Interviewer: The target is the RNA-binding protein Hfq, from a Bacillota bacterium.

Target sequence: MNKLTQNLQDRFLDLLRSQNIAVTVYLLNGYQIKGVITGFDSFTIVVSDGTREDLIYKHAISTITPSRFVNFIPTKEKGENAESG

Starting template, an antibody's heavy (H:) and light (L:) variable domains, each numbered straight through from its first residue: VH: QVQLVQSGAEVKKPGSSVKVSCKASGGLFRRTNISWVRQAPGQGLEWMGRIILITGTANYAQKFQGRVTITADESTSTAYMELSSLRSEDTAVYYCASEDIYGFPPGNYFTIWGQGTMVTVSS VL: DIQMTQSPSSLSASVGDRVTITCRASQGILPFLAWYQQKPGKAPKLLIYDADRLQTGVPSRFSGSGSGTDFTFTISSLQPEDIATYYCQQDFKIPYTFGGGTKVEIK

Co-folded model of the target and the binder:
């Protein structure tokens, strides 16, 4: 649990899952799987295309590319000048 | 800059075969997938198949299964498409195209295209 | 196979006009749709990927939208150099399939 909030990989995956962002998962063998991440744990991710789900071992993944920009690395955490109307 | 350069135009008789080459230059050949797309005169685009260069695995559209063979030679950075049992309706411009697996995001859309190879099948 | 139905098949518009082309997939393809421009005698050129992402170097008058089955391509202000045939293509599953094309002409 605490590791999920500090781990860059888990933050990335959780943002993709929670925002339902479509991804392309590139496997080491060159195969590609397109869908939405519906779940993950330490070793696997689950990708759904709406008709089937694939459980993919993380060690078989080269790249996960979101279809939209995902800011999973905070660039400005200290926004202390919050001005509200 | 990556470029795809294809072999020259060919005139073929019905029943023969054609093999079109597609040489990649200026980039990393084995980190892409090469597709072949054809376009008959005055017609739209038709995907024929692809080769996944990392594994050498090819996938073909059902329409061409059994007549098309897509191969590659990594040492020369060249992909090949061979179409057999040619018919007059195979007259078309044949394009090779690469997927940009180095883009952000990388994808299966075709960012780089060869110049096209006209294959004319006539009796 | 996923069928891509593109409309209209042709259109004529004046310079400065807003042009809209639609593309419908026979099943859901999420946002995995690309748009290409092809000028006579030339290979297609990628304009838009993932339904609404503009390829590098493509003018901002080109845009796309949609997800699922219904997609739209727009030229906000048609220019003379935009005379071409435009194709949608799904890259969700093999075989990758194209729409029938839309020929755009200046009136």
């Amino acid at each position: 649990m605490n590791k999920l909030t500090q781990n860059l990989q888990d933050r990335f995956l959780d943002l993709l899952r929670s925002q339902n962002i479509a991804v392309t998962v590139y496997l080491l063998n060159g195969y590609q799987i397109k869908g939405v991440i519906t779940g993950f744990d330490s070793f696997t991710i689950v990708v759904s295309d709406g008709t089937r789900e694939d459980l993919i071992y993380k060690h078989a993944i080269s790249t996960i590319t979101p279809s939209r920009f995902v800011n999973f690395i905070p660039t400005k955490e200290k926004g202390e000048n919050a001005e509200s109307g | 800059q990556v470029q795809l350069v294809q072999s020259g135009a060919e005139v073929k008789k019905p029943g023969s075969s054609v093999k079109v080459s597609c040489k990649a230059s200026g980039g990393l050949f084995r980190r892409t997938n090469i597709s072949w797309v054809r376009q008959a005169p005055g017609q739209g685009l038709e995907w024929m198949g692809r080769i996944i260069l990392i594994t050498g695995t090819a996938n073909y559209a059902q329409k061409f299964q059994g007549r098309v063979t897509i191969t590659a030679d990594e040492s020369t950075s060249t992909a090949y498409m061979e179409l057999s049992s040619l018919r007059s309706e195979d007259t078309a411009v044949y394009y090779c195209a690469s997927e940009d697996i180095y883009g952000f995001p990388p994808g299966n859309y075709f960012t780089i295209w060869g110049q096209g190879t006209m294959v004319t099948v006539s009796s | 196979d996923i069928q891509m139905t593109q409309s209209p098949s042709s259109l004529s518009a004046s310079v400065g006009d807003r042009v809209t082309i639609t593309c419908r997939a026979s099943q859901g393809i999420l946002p995995f749709l690309a748009w290409y421009q092809q000028k006579p005698g030339k290979a297609p050129k990628l304009l838009i990927y993932d339904a609404d992402r503009l390829q590098t170097g493509v003018p901002s008058r080109f845009s796309g939208s949609g997800s699922g089955t219904d997609f739209t391509f727009t030229i906000s202000s048609l220019q003379p150099e935009d005379i071409a045939t435009y194709y949608c293509q799904q890259d969700f599953k093999i075989p990758y399939t194209f729409g029938g094309g839309t020929k755009v002409e200046i009136k």

Every structure and ranking discussed here is computed by structure prediction; none of it has been measured. What does L:F32D, in CDR-L1, do to the template?

Designer: The variant is predicted to bind far more weakly, so the template keeps L:F32. That phenylalanine lies against the target's A22, V23 and K34. With aspartate there, the model can't place the binder with confidence, so there are no new contacts to read. A likely reason is that a small charged group can't replace an aromatic ring beside A22 and V23, even with the target's positive K34 nearby.

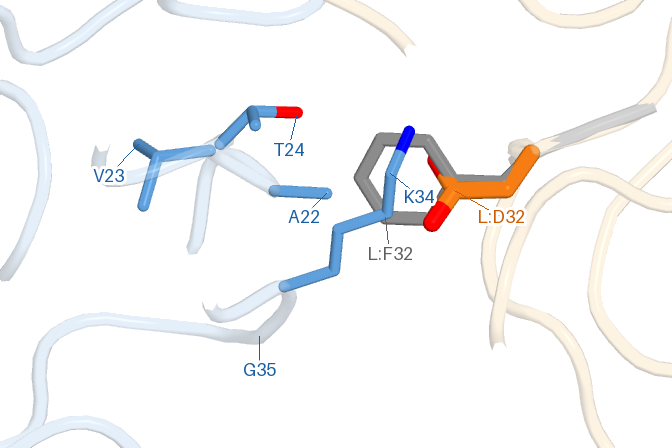
L:F32D, with the variant laid onto the earlier design's pose, near target residues A22, V23 and K34; the old side chain is gray, the new one orange and the target blue. In every panel, a dashed line is a polar contact in that particular model; the text counts only contacts that most of the models share.

Interviewer: Next come two heavy-chain mutations together, H:T55N in CDR-H2 and H:N108D in CDR-H3. How does that variant do?

Designer: It ranks higher, and both mutations enter the template. H:T55 only leaned on the target's N29, while the H:N55 side chain hydrogen-bonds to N29's backbone. H:N108 hydrogen-bonded to the target's Q32 and K34. H:D108 still rests on Q32, forms a salt bridge with K34, and adds a backbone hydrogen bond to Y26. Opposite charges meeting at K34 may well help, but the pair was tried together, so neither mutation can claim the gain.

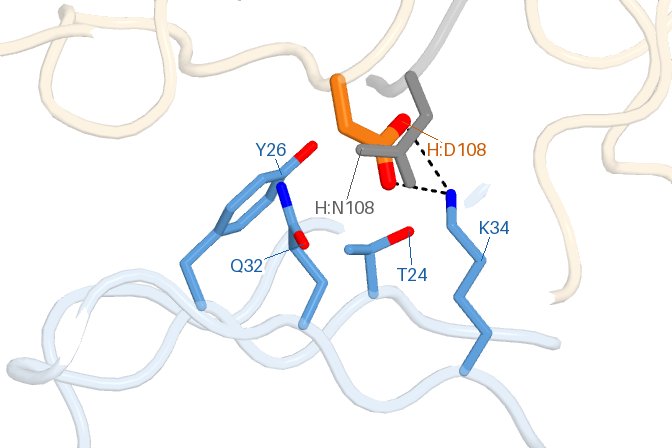
H:N108D near target residues Y26, Q32 and K34.

Interviewer: From that new template, what about H:N55F + H:I101F?

Designer: The modelled interaction gets much weaker, and the template stands. H:F55 covers the target's L28, N29 and G30 but gives up the hydrogen bond to N29's backbone. H:I101, which sat against Y26 and G30, becomes a phenylalanine with no lasting contact. H:I52 also loses Y31, while H:P105 gains T65 and L:Y96 gains a hydrogen bond to Q32. Perhaps the larger ring doesn't fit at H:101, but the test can't separate the two mutations.

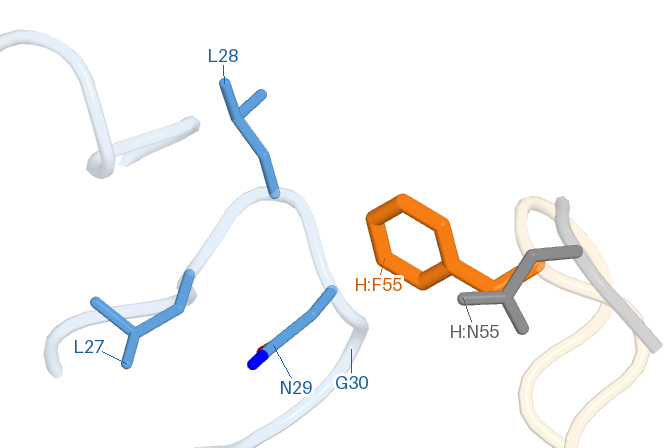
H:N55F, with the old binder laid onto the new pose, near target residues L28, N29 and G30.

Interviewer: Back in CDR-L1, what does L:L30Q do?

Designer: It is predicted to be very harmful, and it is left out. L:L30 nestles against the target's A22 and G35, and with glutamine the model no longer settles on a trustworthy position for the binder. The probable cause is a polar side chain where a greasy one had been covering A22.

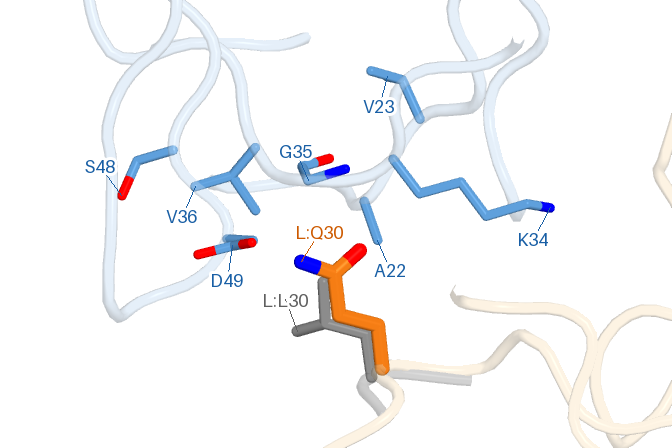
L:L30Q, with the variant laid onto the earlier design's pose, near target residues A22 and G35.

Interviewer: The template now carries H:N55 and H:D108. Does L:F32D fare any differently on it?

Designer: No, it again ranks far lower, and L:F32 stays. The phenylalanine was still touching the target's A22, V23 and K34, and the aspartate variant again has no reliable placement. The heavy-chain changes don't make up for the lost ring, which fits the idea that this spot needs an aromatic, uncharged group.

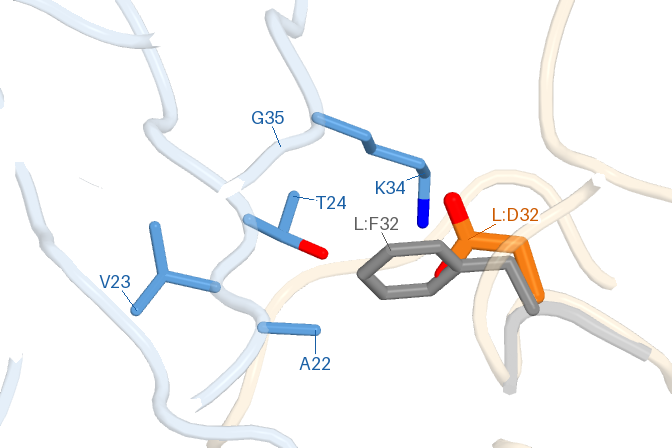
L:F32D on the updated template, with the variant laid onto the earlier design's pose, near target residues A22, V23 and K34.

Interviewer: What happens with two CDR-H3 mutations, H:Y102P + H:P106S?

Designer: Together they are predicted to be harmless, with no clear change in rank, so the template is kept as it is. Yet contacts do disappear. The H:Y102 side chain had a hydrogen bond to the backbone of the target's L28, and H:P106 touched Y26 and T63; neither replacement holds a steady contact. These contacts may contribute little to the predicted binding, or one mutation may offset the other.

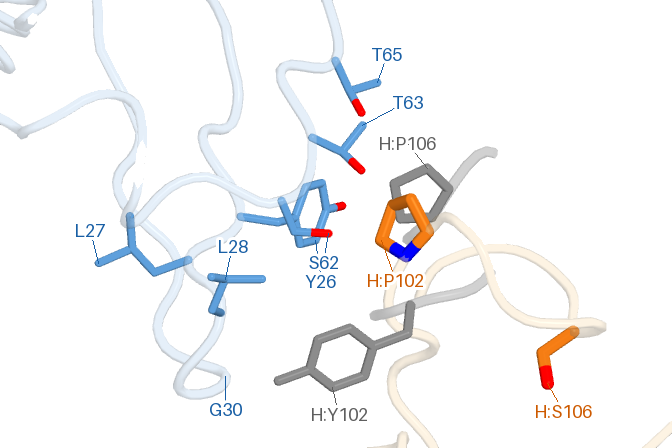
H:Y102P and H:P106S near target residues Y26, L28 and T63.

Interviewer: And H:N33Y in CDR-H1 together with H:I52D in CDR-H2?

Designer: That variant is predicted to bind far more weakly, and neither mutation is kept. H:Y33 retains the hydrogen bond to the backbone of the target's G30 and adds contacts with Q32, including another hydrogen bond. H:I52, however, had covered G30 and Y31, and H:D52 scarcely meets G30. H:N55 also loses its bond to N29's backbone. Swapping a greasy side chain for a charged one at H:52 is the likelier problem, though the two weren't tested apart.

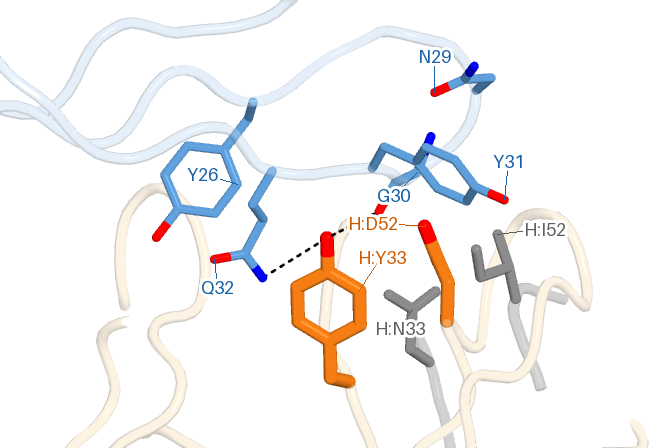
H:N33Y and H:I52D near target residues G30, Y31 and Q32.

Interviewer: H:I101L + L:F32Y looks gentler on paper. How does it rank?

Designer: Far lower, so both positions stay unchanged. H:I101 touches the target's Y26 and G30, and L:F32 touches A22, V23 and K34, but the variant has no dependable pose to compare with. Tyrosine keeps the ring and adds a polar hydroxyl, which may not suit the surface around A22 and V23. Leucine at H:101 could equally be responsible.

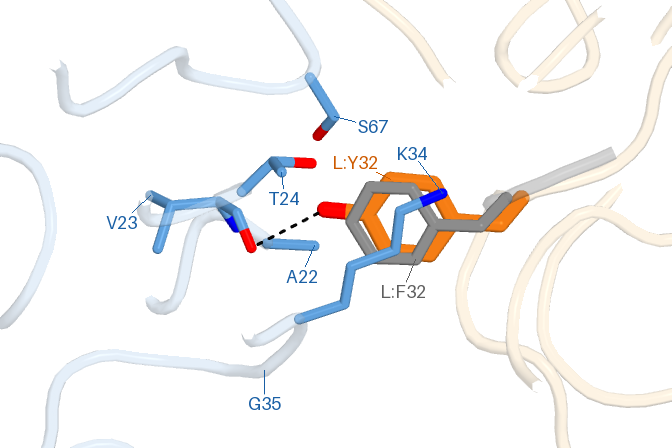
L:F32Y near target residues A22, V23 and K34.

Interviewer: What if two light-chain aromatics are replaced at once, L:F32L + L:F92S?

Designer: The modelled interaction gets much weaker, and the template holds. L:F92, in CDR-L3, lies over the target's K34 and D49, next to the patch that L:F32 covers. With both rings gone, the model has no confident placement. Losing that much aromatic surface is a reasonable explanation, but how the damage divides between the two is unknown.

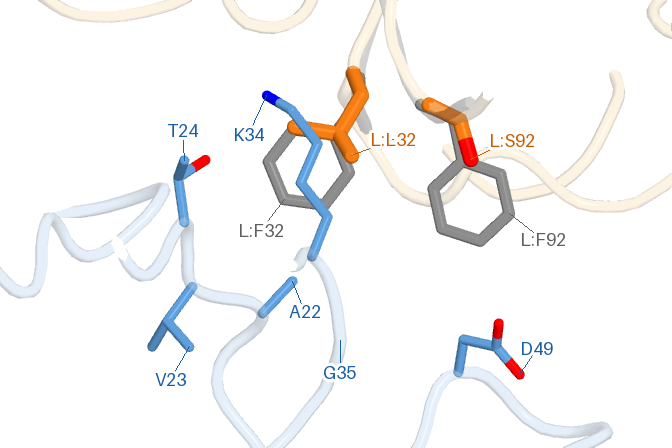
L:F32L and L:F92S, with the variant laid onto the earlier design's pose, near target residues A22, V23, K34 and D49.

Interviewer: H:I101L comes up again, this time with L:F92K. What's the result?

Designer: Another variant that ranks far lower, and neither mutation is taken up. The model again can't fix the binder in place. L:K92 would put a positive charge where a ring had met the target's K34, itself positive, so repulsion is plausible, even with the negative D49 close by. H:I101L remains a suspect too, since it has only been tried with a partner.

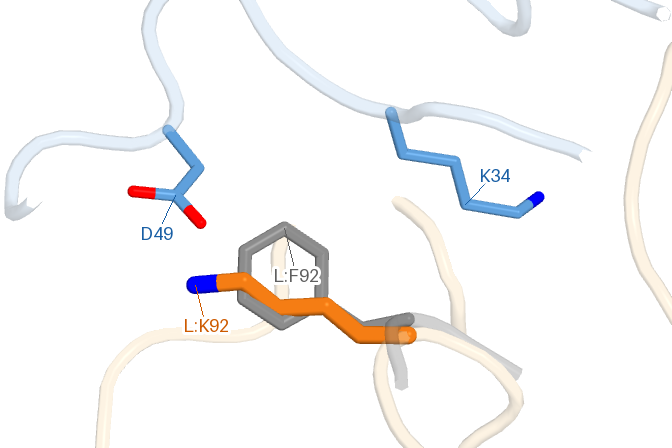
L:F92K, with the variant laid onto the earlier design's pose, near target residues K34 and D49.

Interviewer: What does L:R53K do in CDR-L2?

Designer: Almost nothing: it is predicted to be harmless, and the template keeps arginine. Either side chain hydrogen-bonds to the backbone of the target's S67. Both are long and positively charged, which probably explains why they are interchangeable here.

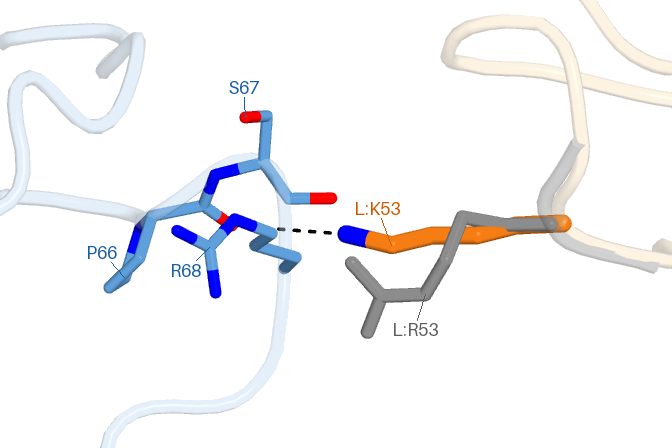
L:R53K near target residue S67.

Interviewer: And H:G107S, in CDR-H3?

Designer: This one is predicted to bind more tightly, and H:S107 joins the template. The contacts don't say why: glycine and serine alike make only slight contact with the target's Y26.

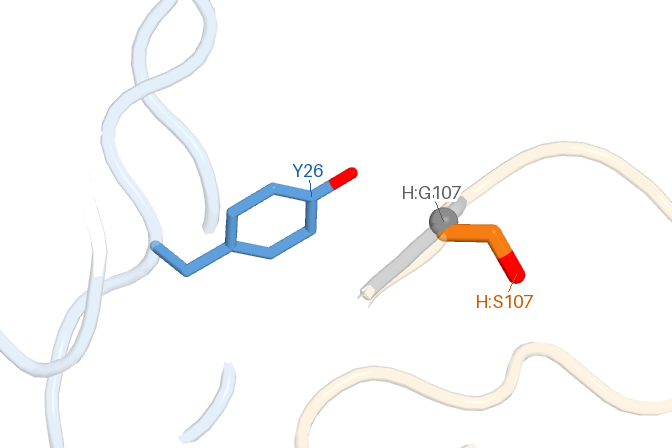
H:G107S near target residue Y26.

Interviewer: Suppose H:107 goes back to glycine while H:I101 becomes threonine, H:I101T + H:S107G?

Designer: The variant ranks lower, and the template keeps isoleucine and serine. H:T101 loses the contacts with the target's Y26 and G30, while H:107 touches Y26 as lightly as before. Nearby, H:Y102 loses its bond to L28's backbone, H:P106 leaves T63, and H:D108 drops its backbone bond to Y26. Threonine is more polar than isoleucine, which may loosen this part of the loop, but the return to glycine could contribute as well.

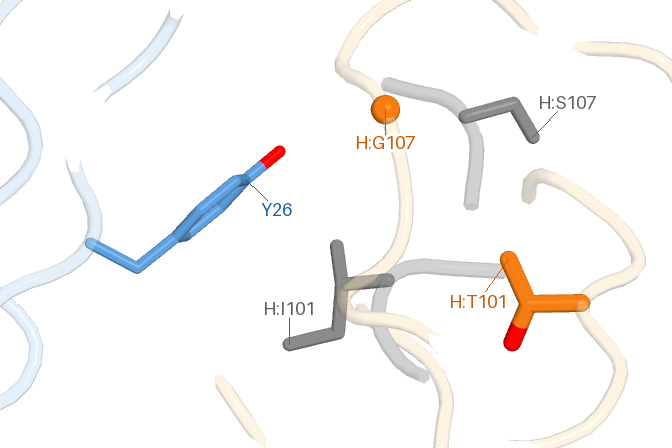
H:I101T and H:S107G, with the old binder laid onto the new pose, near target residue Y26.

Interviewer: What about H:Y102N by itself?

Designer: There's no real change in rank, and the template keeps tyrosine. The hydrogen bond from H:Y102 to the backbone of the target's L28 goes, and asparagine puts no steady contact in its place. That bond seems to matter little to the prediction.

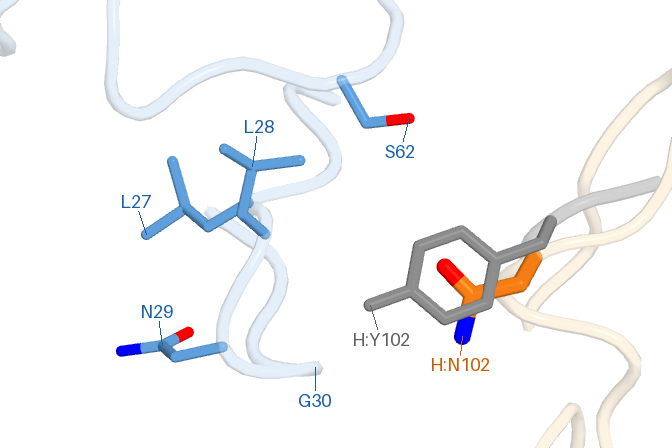
H:Y102N near target residue L28.

Interviewer: Now the same position with phenylalanine, plus a CDR-L3 mutation: H:Y102F + L:D91N?

Designer: The modelled interaction gets stronger, and both mutations go into the template. H:F102 trades the hydrogen bond for contact with the target's L28 and S62, where a greasier ring may suit L28. L:D91 had a salt bridge and a backbone hydrogen bond to K34, and L:N91 hardly reaches it. H:E99 also loses a hydrogen bond to Q32. H:D108 still pairs with K34, so the light-chain salt bridge looks dispensable, but the gain belongs to the pair.

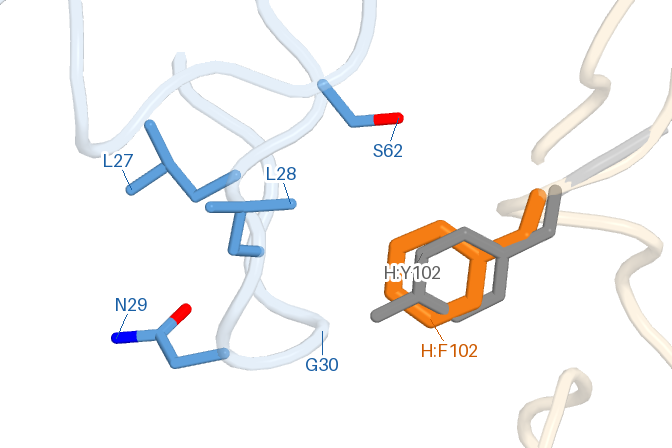
H:Y102F near target residues L28 and S62.

Interviewer: If H:102 returns to tyrosine and H:F104 becomes threonine, H:F102Y + H:F104T, what follows?

Designer: A variant predicted to bind far more weakly, so both phenylalanines stay. H:Y102 finds no steady contact, and H:I101 comes away from the target's G30. L:N91 gains hydrogen bonds to K34, without rescuing the rank. H:F104 had no steady target contact to lose, so the contacts only partly explain the drop, and the two mutations can't be separated.

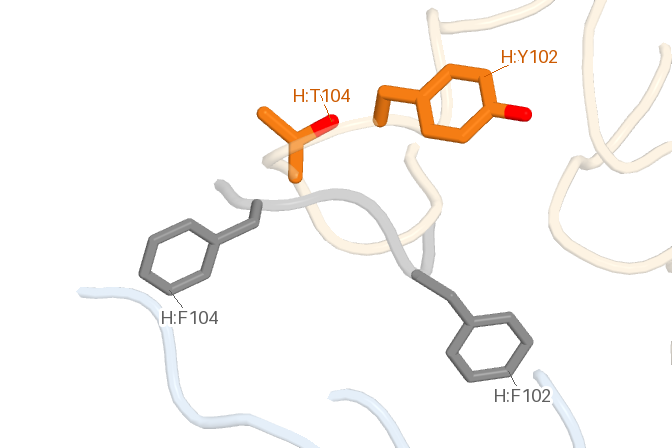
H:F102Y and H:F104T, with the old binder laid onto the new pose; no target residue is close enough to be drawn.

Interviewer: H:D108E keeps the negative charge. Does the ranking hold?

Designer: It falls a long way, and aspartate stays. Glutamate keeps the salt bridge with the target's K34, the backbone hydrogen bond to Y26 and the contact with Q32, losing only the packing against Y26. That is a small change for so large a drop. Glutamate's extra length may fit poorly here.

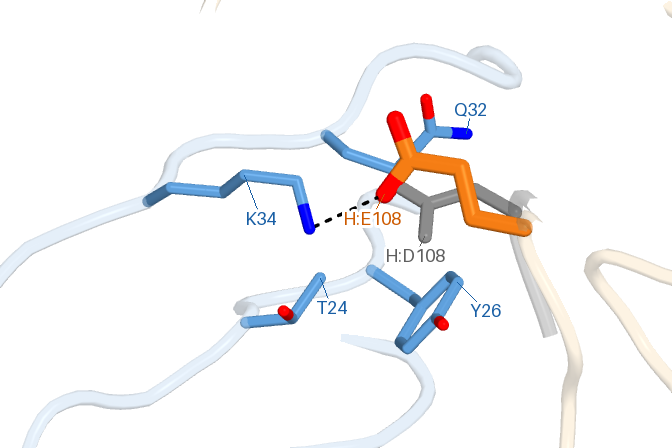
H:D108E near target residues Y26, Q32 and K34.

Interviewer: And H:E99L, at the start of CDR-H3?

Designer: It is predicted to be very harmful, and the template keeps glutamate. H:E99 itself only grazes the target's Q32, but with leucine the neighbors suffer: H:R50 loses its hydrogen bond to Q32, H:N59 loses its bond to Y31, and H:D108 leaves Q32. Replacing a charged side chain with a greasy one probably disturbs this polar corner.

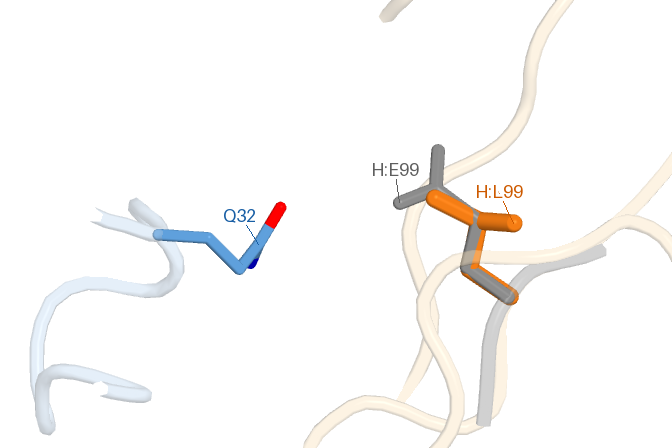
H:E99L near target residue Q32.

Interviewer: So which design comes out on top overall?

Designer: The template that took in H:Y102F + L:D91N. Relative to the start it carries H:T55N, H:Y102F, H:G107S, H:N108D and L:D91N, and it ranks far higher.

Final sequence: VH: QVQLVQSGAEVKKPGSSVKVSCKASGGLFRRTNISWVRQAPGQGLEWMGRIILINGTANYAQKFQGRVTITADESTSTAYMELSSLRSEDTAVYYCASEDIFGFPPSDYFTIWGQGTMVTVSS VL: DIQMTQSPSSLSASVGDRVTITCRASQGILPFLAWYQQKPGKAPKLLIYDADRLQTGVPSRFSGSGSGTDFTFTISSLQPEDIATYYCQQNFKIPYTFGGGTKVEIK

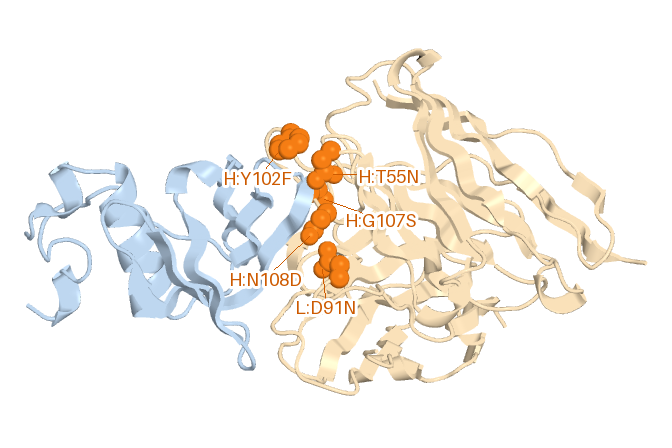
The whole final complex, with the target pale blue, the binder pale orange, and the side chains that differ from the start shown as orange spheres.

Interviewer: What, then, does this target want from a binder?

Designer: The predictions favor a greasy light-chain patch over the target's A22, V23, G35 and K34. L:F32 should stay phenylalanine: aspartate fails alone, and tyrosine and leucine fail in pairs. L:L30 should stay greasy, since glutamine fails alone. L:F92 also looks worth keeping, though its replacements were never tested alone. At L:53, arginine or lysine will do for S67.

On the heavy chain, they favor aspartate at H:108, facing K34; even glutamate ranks far lower. H:E99 is best left alone, despite its faint contact. Isoleucine looks best at H:101, by Y26 and G30, and at H:52, by G30 and Y31, but every replacement came with a partner. Asparagine at H:55 suits N29's backbone, with the same caution. H:102 is more forgiving, with phenylalanine in the best design, and serine at H:107 helps for reasons the contacts don't show.

What to avoid, then, is charge or added polarity in the greasy light-chain patch, a positive charge facing K34, and the assumption that a similar side chain, or a residue with little contact, can be swapped freely.